The target was a toxin from Gammaproteobacteria. Its binding site combined a largely hydrophobic patch of strands with an acidic loop and part of a helix.

Target sequence: MTDNAALYHLSVHAKQDLIQIRHYSKLNWGEIKAQRYLNILKQTLSFLALNPALGKKRIELGDDVFSFPCESHIIYYIKHHSNIVILAALHKRMVPKNHLSNER

Starting minibinder, 63 residues: MSVEEIVKRRVRRFYENRKEGSPTPEEAIRIIAAVEYIRSGKSYEELYEIAKKAFEELEAEDQ

Predicted starting complex, target first:
Amino acid sequence: MTDNAALYHLSVHAKQDLIQIRHYSKLNWGEIKAQRYLNILKQTLSFLALNPALGKKRIELGDDVFSFPCESHIIYYIKHHSNIVILAALHKRMVPKNHLSNER
Amino acid sequence: MSVEEIVKRRVRRFYENRKEGSPTPEEAIRIIAAVEYIRSGKSYEELYEIAKKAFEELEAEDQ
Repeated sequence: MTDNAALYHLSVHAKQDLIQIRHYSKLNWGEIKAQRYLNILKQTLSFLALNPALGKKRIELGDDVFSFPCESHIIYYIKHHSNIVILAALHKRMVPKNHLSNER
Repeated sequence: MSVEEIVKRRVRRFYENRKEGSPTPEEAIRIIAAVEYIRSGKSYEELYEIAKKAFEELEAEDQ
């Protein structure tokens, strides 16, 4: 991510997660709301890069792995050298199952 | 300790401490494999399969 390359890095799968989140959000809420939601997620990633210790430790997933909730998603990241690497942005299980499946 | 043993131990720890919600087992397998890919540089696909197999074996034992 060019805007924050020095602060955080997106793993391949985290990048794919964000693309899928944008696609789903656009289909269900429209482009403007999707963009706002993505901006909130990216602002949170930047915040975590500057404050990596604020997440919840997730030792069962790996040493220096943390999680942090953001809206309808949970951000998973690892401290790696002097930066963070975003491992995933995963949906919380508070959204009804039928809401996520091809509801048009 | 080998990378394979590290992955299996992480999967066991997740399994023993798993809670309803996030991450699901599928999501955790992705994350565990990604962590070890970053740390070791070994193939993500191999690490994923090791983690997936380890989780499935734990489920089978829990029958």

At the start, binder Pro23, Ile31, Val35 and Ile38 covered the target's strands, from Tyr76 to Ala88. The binder's first helix lay along the target loop around Glu60 and Leu61, while binder Arg30 and Tyr44 reached target Asp17 and His13. Every structure and binding outcome here was computed, and nothing was measured. Each variant was compared with the parent sequence, meaning the best design up to that point.

## Variant 1: Pro23

With proline 23 to phenylalanine, the binder's predicted affinity fell sharply. The proline, in the loop between the first two helices, had rested against target Leu61 and Tyr76. The variant could not be placed reliably on the target, perhaps because the larger ring did not fit or the loop needed proline's rigidity.

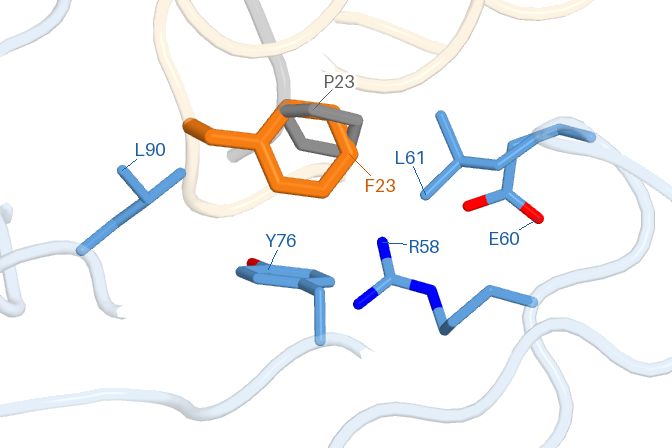
Proline 23 (gray) to phenylalanine (orange), with target residues including Leu61 and Tyr76 in blue. Only one of the repeated predictions is pictured each time, with dashes for its possible hydrogen bonds; a bond that most other predictions lack is treated as absent in the text.

## Variant 2: Ile31

I judged isoleucine 31 to valine a heavy loser for predicted binding. From the second helix, the isoleucine had contacted target Leu61, Tyr76 and Ala88. Valine gave no dependable bound structure, suggesting that losing even one carbon left this hydrophobic patch underfilled.

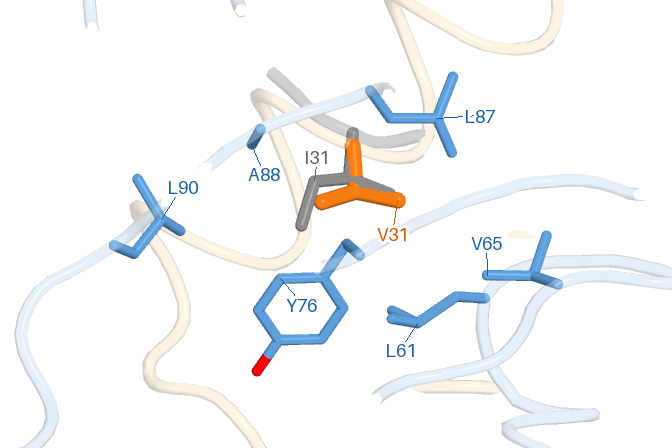
Isoleucine 31 to valine, near target Leu61, Tyr76 and Ala88.

## Variant 3: Ile31

Isoleucine 31 to histidine, compared with the parent sequence, produced much looser predicted binding. The packing against target Leu61, Tyr76 and Ala88 gave way to an uncertain placement. A flat, polar ring was probably a poor match for this nonpolar surface.

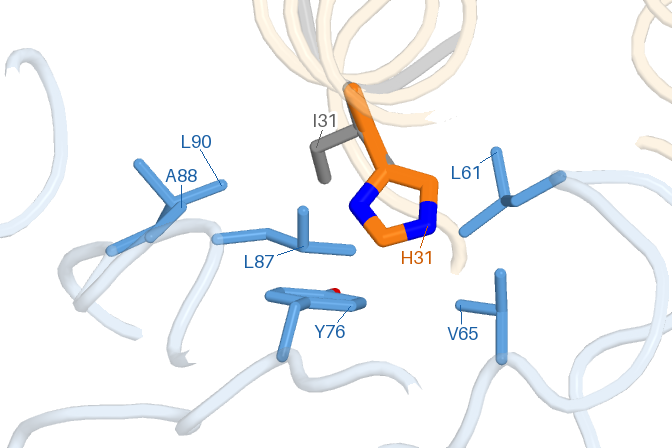
Isoleucine 31 to histidine, overlaid on the parent's pose near target Leu61, Tyr76 and Ala88.

## Variant 4: Val35

With valine 35 to threonine, modelled affinity rose. The valine, in the second helix, had leaned on target Ile78 and Leu87, whereas threonine only grazed these two, Asp64 and Val65. The binder shifted, and its Arg10 traded contact with target Gly62 for a hydrogen bond to the Leu61 backbone and a salt bridge with Asp64. Binder Arg13 now met target Gly62.

Threonine keeps valine's branched shape but replaces a methyl with a hydroxyl, which may have suited the border between strands and acidic loop. The gain plausibly came through the shift and its new polar contacts. This variant became the parent sequence.

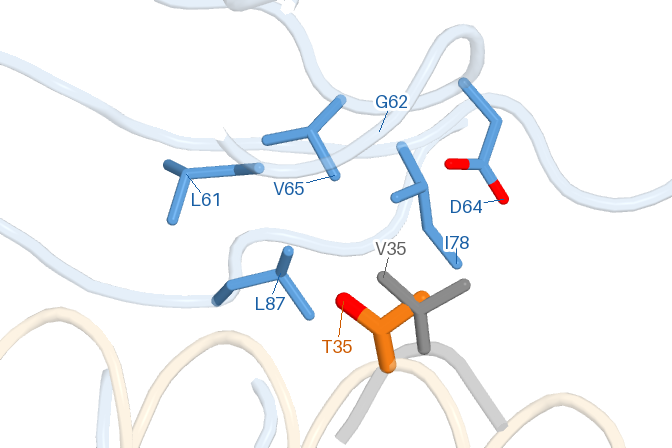
Valine 35 to threonine, among target Asp64, Val65, Ile78 and Leu87.

## Variant 5: Ile31

I counted isoleucine 31 to threonine a major loss for computed binding. In the new parent, isoleucine sat against target Leu61 and Tyr76, but threonine yielded no trustworthy complex. Being both shorter and more polar, it probably covered those side chains poorly.

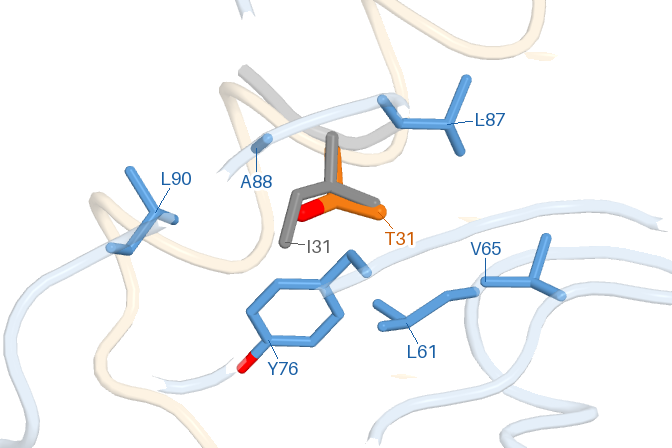
Isoleucine 31 to threonine, beside target Leu61 and Tyr76.

## Variant 6: Arg13

Arginine 13 to lysine produced far weaker predicted binding than the parent sequence. From the first helix, arginine had hydrogen-bonded to the target's Ile59 backbone, touched Glu60 and Gly62, and formed a salt bridge with Asp63. Lysine kept only the Glu60 contact.

Binder Arg10 regained target Gly62 but lost its bridge to Asp64, while binder Asn17 and Gly21 lost their links to target Glu60 and Arg58. Positive charge alone seemed unable to replace arginine's broad guanidinium group, which can donate hydrogen bonds in several directions.

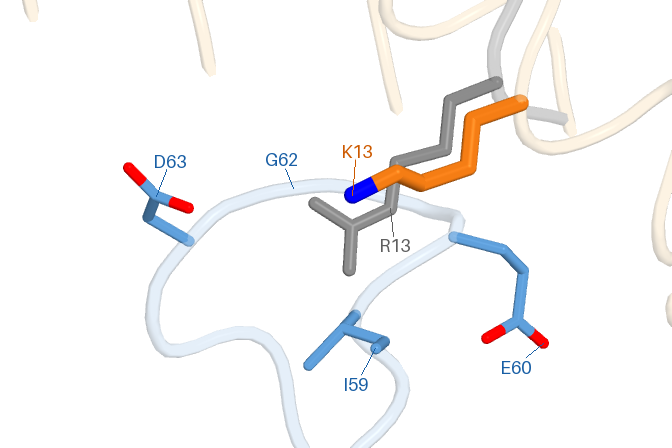
Arginine 13 to lysine, beside target Ile59, Glu60, Gly62 and Asp63.

## Variant 7: Ile31

With isoleucine 31 to valine, now alongside Thr35, expected affinity dropped steeply. Where isoleucine had contacted target Leu61 and Tyr76, valine again left the binding arrangement unresolved. The binder's shift apparently had not made a shorter side chain acceptable.

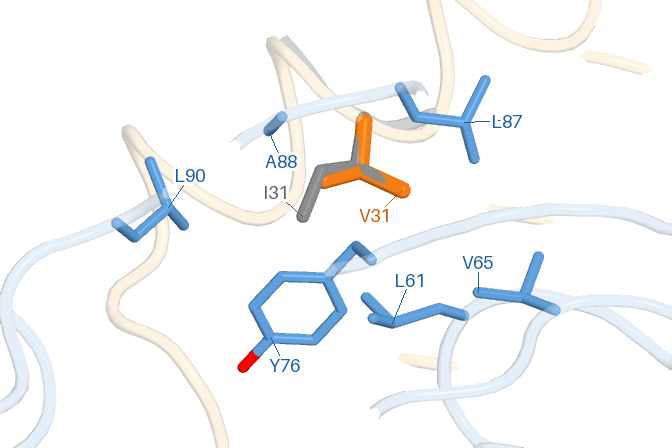
Isoleucine 31 to valine, with target Leu61, Val65 and Tyr76.

## Variant 8: Glu26

I called glutamate 26 to histidine a winner for predicted binding. The glutamate, early in the second helix, had only brushed target Lys97, and histidine made no lasting contact with the target. The contacts did not explain the gain. His26 joined Thr35 in the parent sequence.

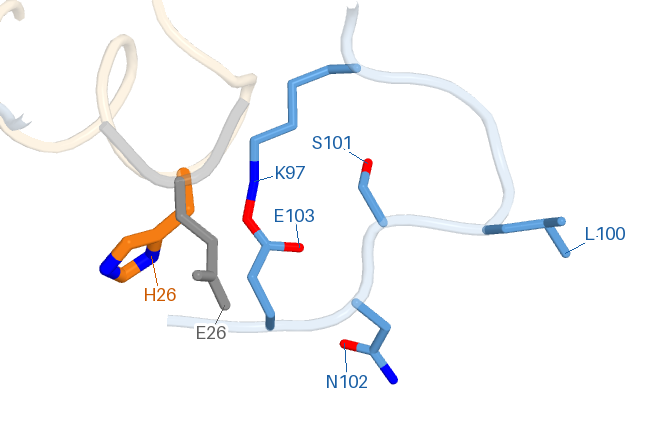
Glutamate 26 to histidine, with target Lys97, Leu100 and Glu103.

## Variant 9: Arg13

Against the updated parent sequence, arginine 13 to lysine gave much looser modelled binding. Lysine touched target Ile59 and Glu60 but lacked arginine's backbone hydrogen bond, Gly62 contact and Asp63 salt bridge. Binder Arg10, Asn17 and Gly21 also lost interactions with the same target loop, suggesting that Arg13 helped hold its neighbours in place.

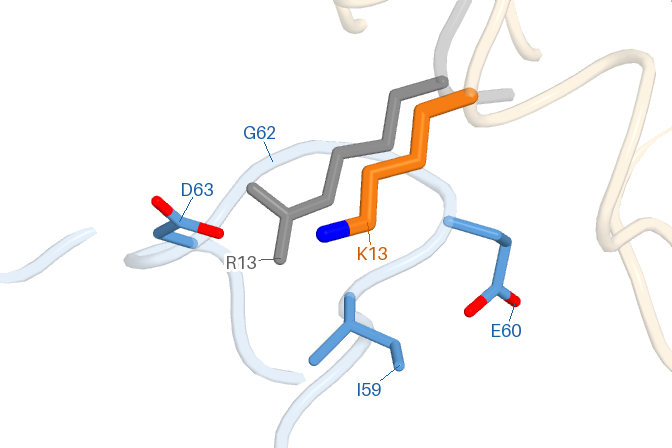
Arginine 13 to lysine, near target Ile59, Glu60 and Asp63.

## Variant 10: Thr24

With threonine 24 to glycine, predicted affinity fell. This loop threonine had lain against target Arg93 and Lys97, while glycine merely skimmed target Pro96. The salt bridge from binder Glu27 to target Arg93 also disappeared. Removing the side chain may have loosened the loop and left that arginine less well positioned.

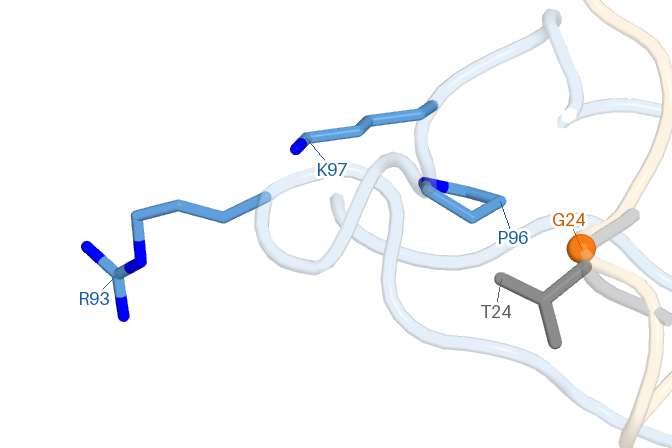
Threonine 24 to glycine, near target Arg93, Pro96 and Lys97.

## Variant 11: Arg13

I rated arginine 13 to tyrosine a loser for computed binding, though by less than lysine. Tyrosine rested on target Ile59 and Glu60, without the backbone hydrogen bond or the Asp63 salt bridge. Elsewhere, binder Glu59 gained hydrogen bonds to target His99 and the Leu100 backbone, which may have partly offset the loss.

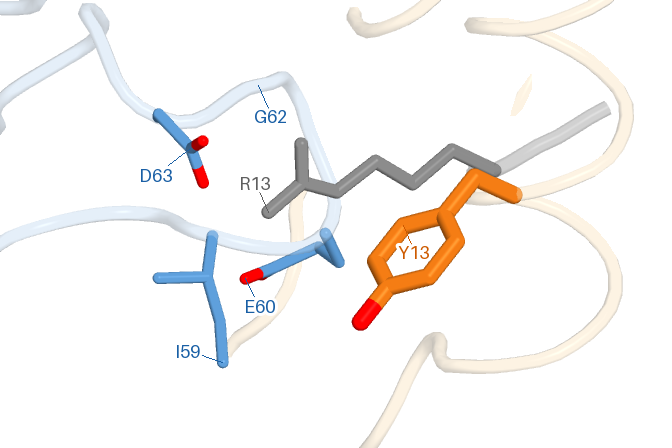
Arginine 13 to tyrosine, beside target Ile59, Glu60 and Asp63.

## Variant 12: Ile31

Isoleucine 31 to tyrosine produced far looser predicted binding than the parent sequence. No convincing arrangement replaced isoleucine's fit against target Leu61 and Tyr76. The long, rigid aromatic side chain was probably too bulky for the space.

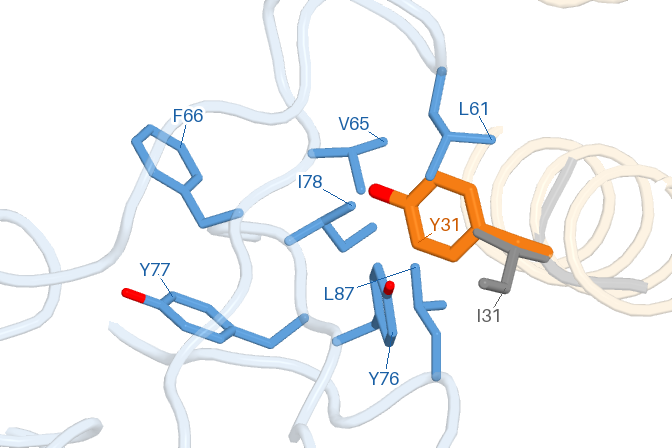
Isoleucine 31 to tyrosine, overlaid on the parent's pose near target Leu61, Val65, Tyr76 and Ile78.

## Variant 13: Asn17

With asparagine 17 to aspartate in the binder's first helix, modelled affinity declined. Asparagine had sat against target Glu60, which aspartate hardly reached, and binder Ile32 lost contact with target Leu61. Since the two side chains are similar in size, repulsion between the new negative charge and Glu60 was a likely cause.

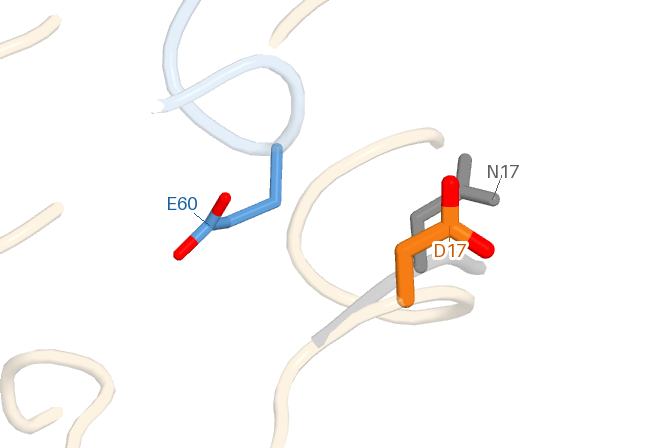
Binder asparagine 17 to aspartate, next to target Glu60.

## Variant 14: Arg13

I marked arginine 13 to glutamate as a severe loss for predicted binding. Glutamate made only glancing contact with target Ile59 and Glu60, and arginine's hydrogen bond and salt bridge were gone. Binder Arg10, Asn17 and Gly21 lost interactions with the target loop too. New contacts from binder Pro25 and His26 to target Glu103, and from Arg10 to target Gly62, did not compensate. The acidic loop probably repelled the reversed charge.

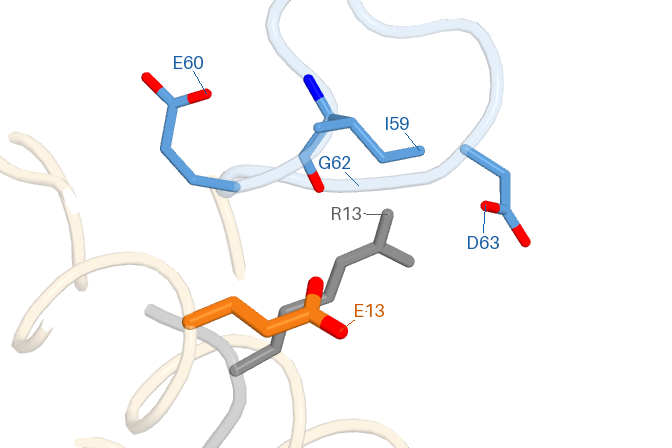
Arginine 13 to glutamate, with target Ile59, Glu60 and Asp63.

## Variant 15: Ile31

Relative to the parent sequence, isoleucine 31 to phenylalanine gave much weaker computed binding. Isoleucine's contacts with target Leu61 and Tyr76 again gave way to an ill-defined complex. Phenylalanine lacks tyrosine's hydroxyl yet also fared badly, pointing to size and shape as the problem.

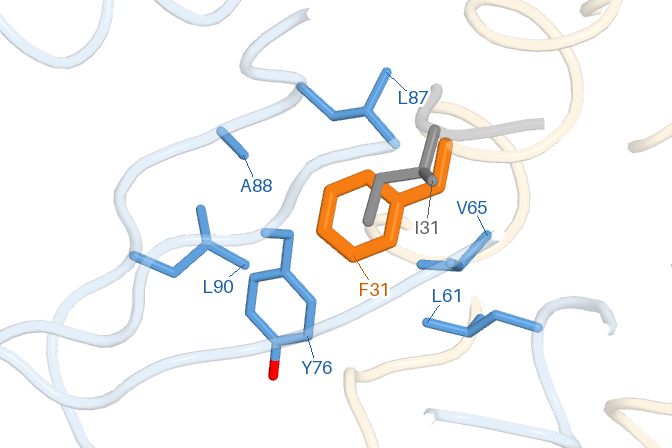
Isoleucine 31 to phenylalanine, among target Leu61, Tyr76 and Leu87.

## Variant 16: Pro23

With proline 23 to methionine, expected affinity fell greatly. Methionine still contacted target Leu61 and Tyr76, but hydrogen bonds from binder Gly21 and Ser22 to target Arg58 and Glu60 vanished. Binder Arg10 also exchanged its hydrogen bond to target Leu61 for contact with Gly62. Together with the phenylalanine result, this suggested that proline's constrained backbone organised the binder loop.

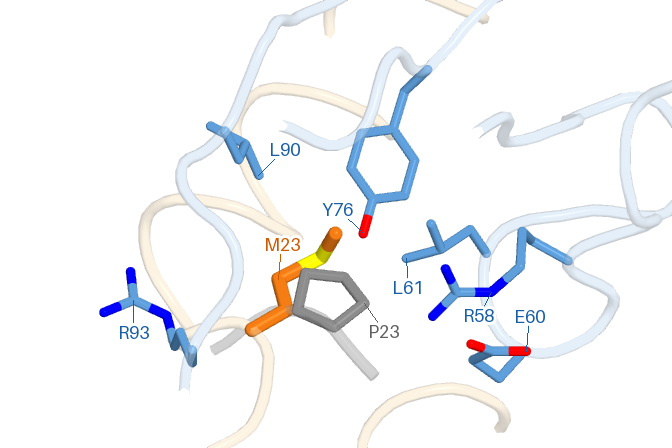
Proline 23 to methionine, near target Arg58, Glu60, Leu61 and Tyr76.

## Variant 17: Arg39

I judged arginine 39 to lysine a winner for modelled binding. Both side chains, late in the second helix, formed a salt bridge with target Asp64, so the contacts left the improvement unexplained. The substitution was kept.

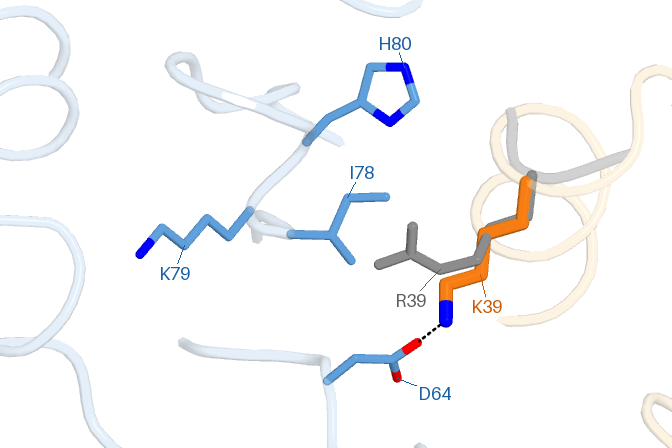
Arginine 39 to lysine, with target Asp64, Ile78 and His80.

## The resulting design

The best design combined valine 35 to threonine, glutamate 26 to histidine and arginine 39 to lysine. It was predicted to bind far better than the start, with a confidently modelled interface.

Final sequence: MSVEEIVKRRVRRFYENRKEGSPTPHEAIRIIAATEYIKSGKSYEELYEIAKKAFEELEAEDQ

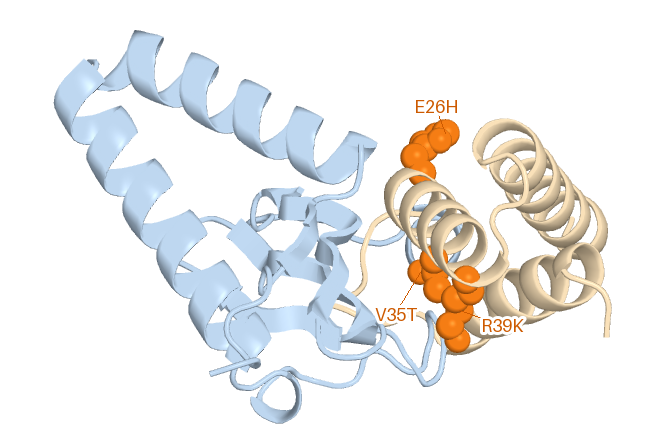
The final complex, with the target pale blue, the binder pale orange and the substituted side chains as orange spheres.

The predictions favored a closely fitted hydrophobic centre over target Leu61 and Tyr76, supplied by binder Ile31 and Pro23, with Phe14 and Ile32 also meeting Leu61. Against the acidic loop, they favored binder Arg13 for its combination of backbone hydrogen bond and salt bridge, a neutral Asn17, and Lys39, which shared target Asp64 with binder Arg10. Threonine was preferred to valine at binder position 35 and to glycine at 24, and histidine to glutamate at 26. Binder Glu27, Arg30, Ile38 and Tyr44 extended the interface but were never varied.

The changes to avoid, by these predictions, were smaller, polar or aromatic side chains at binder position 31, replacing Pro23 or Arg13, removing the Thr24 side chain, and placing negative charge at 13 or 17, facing the target's acidic loop.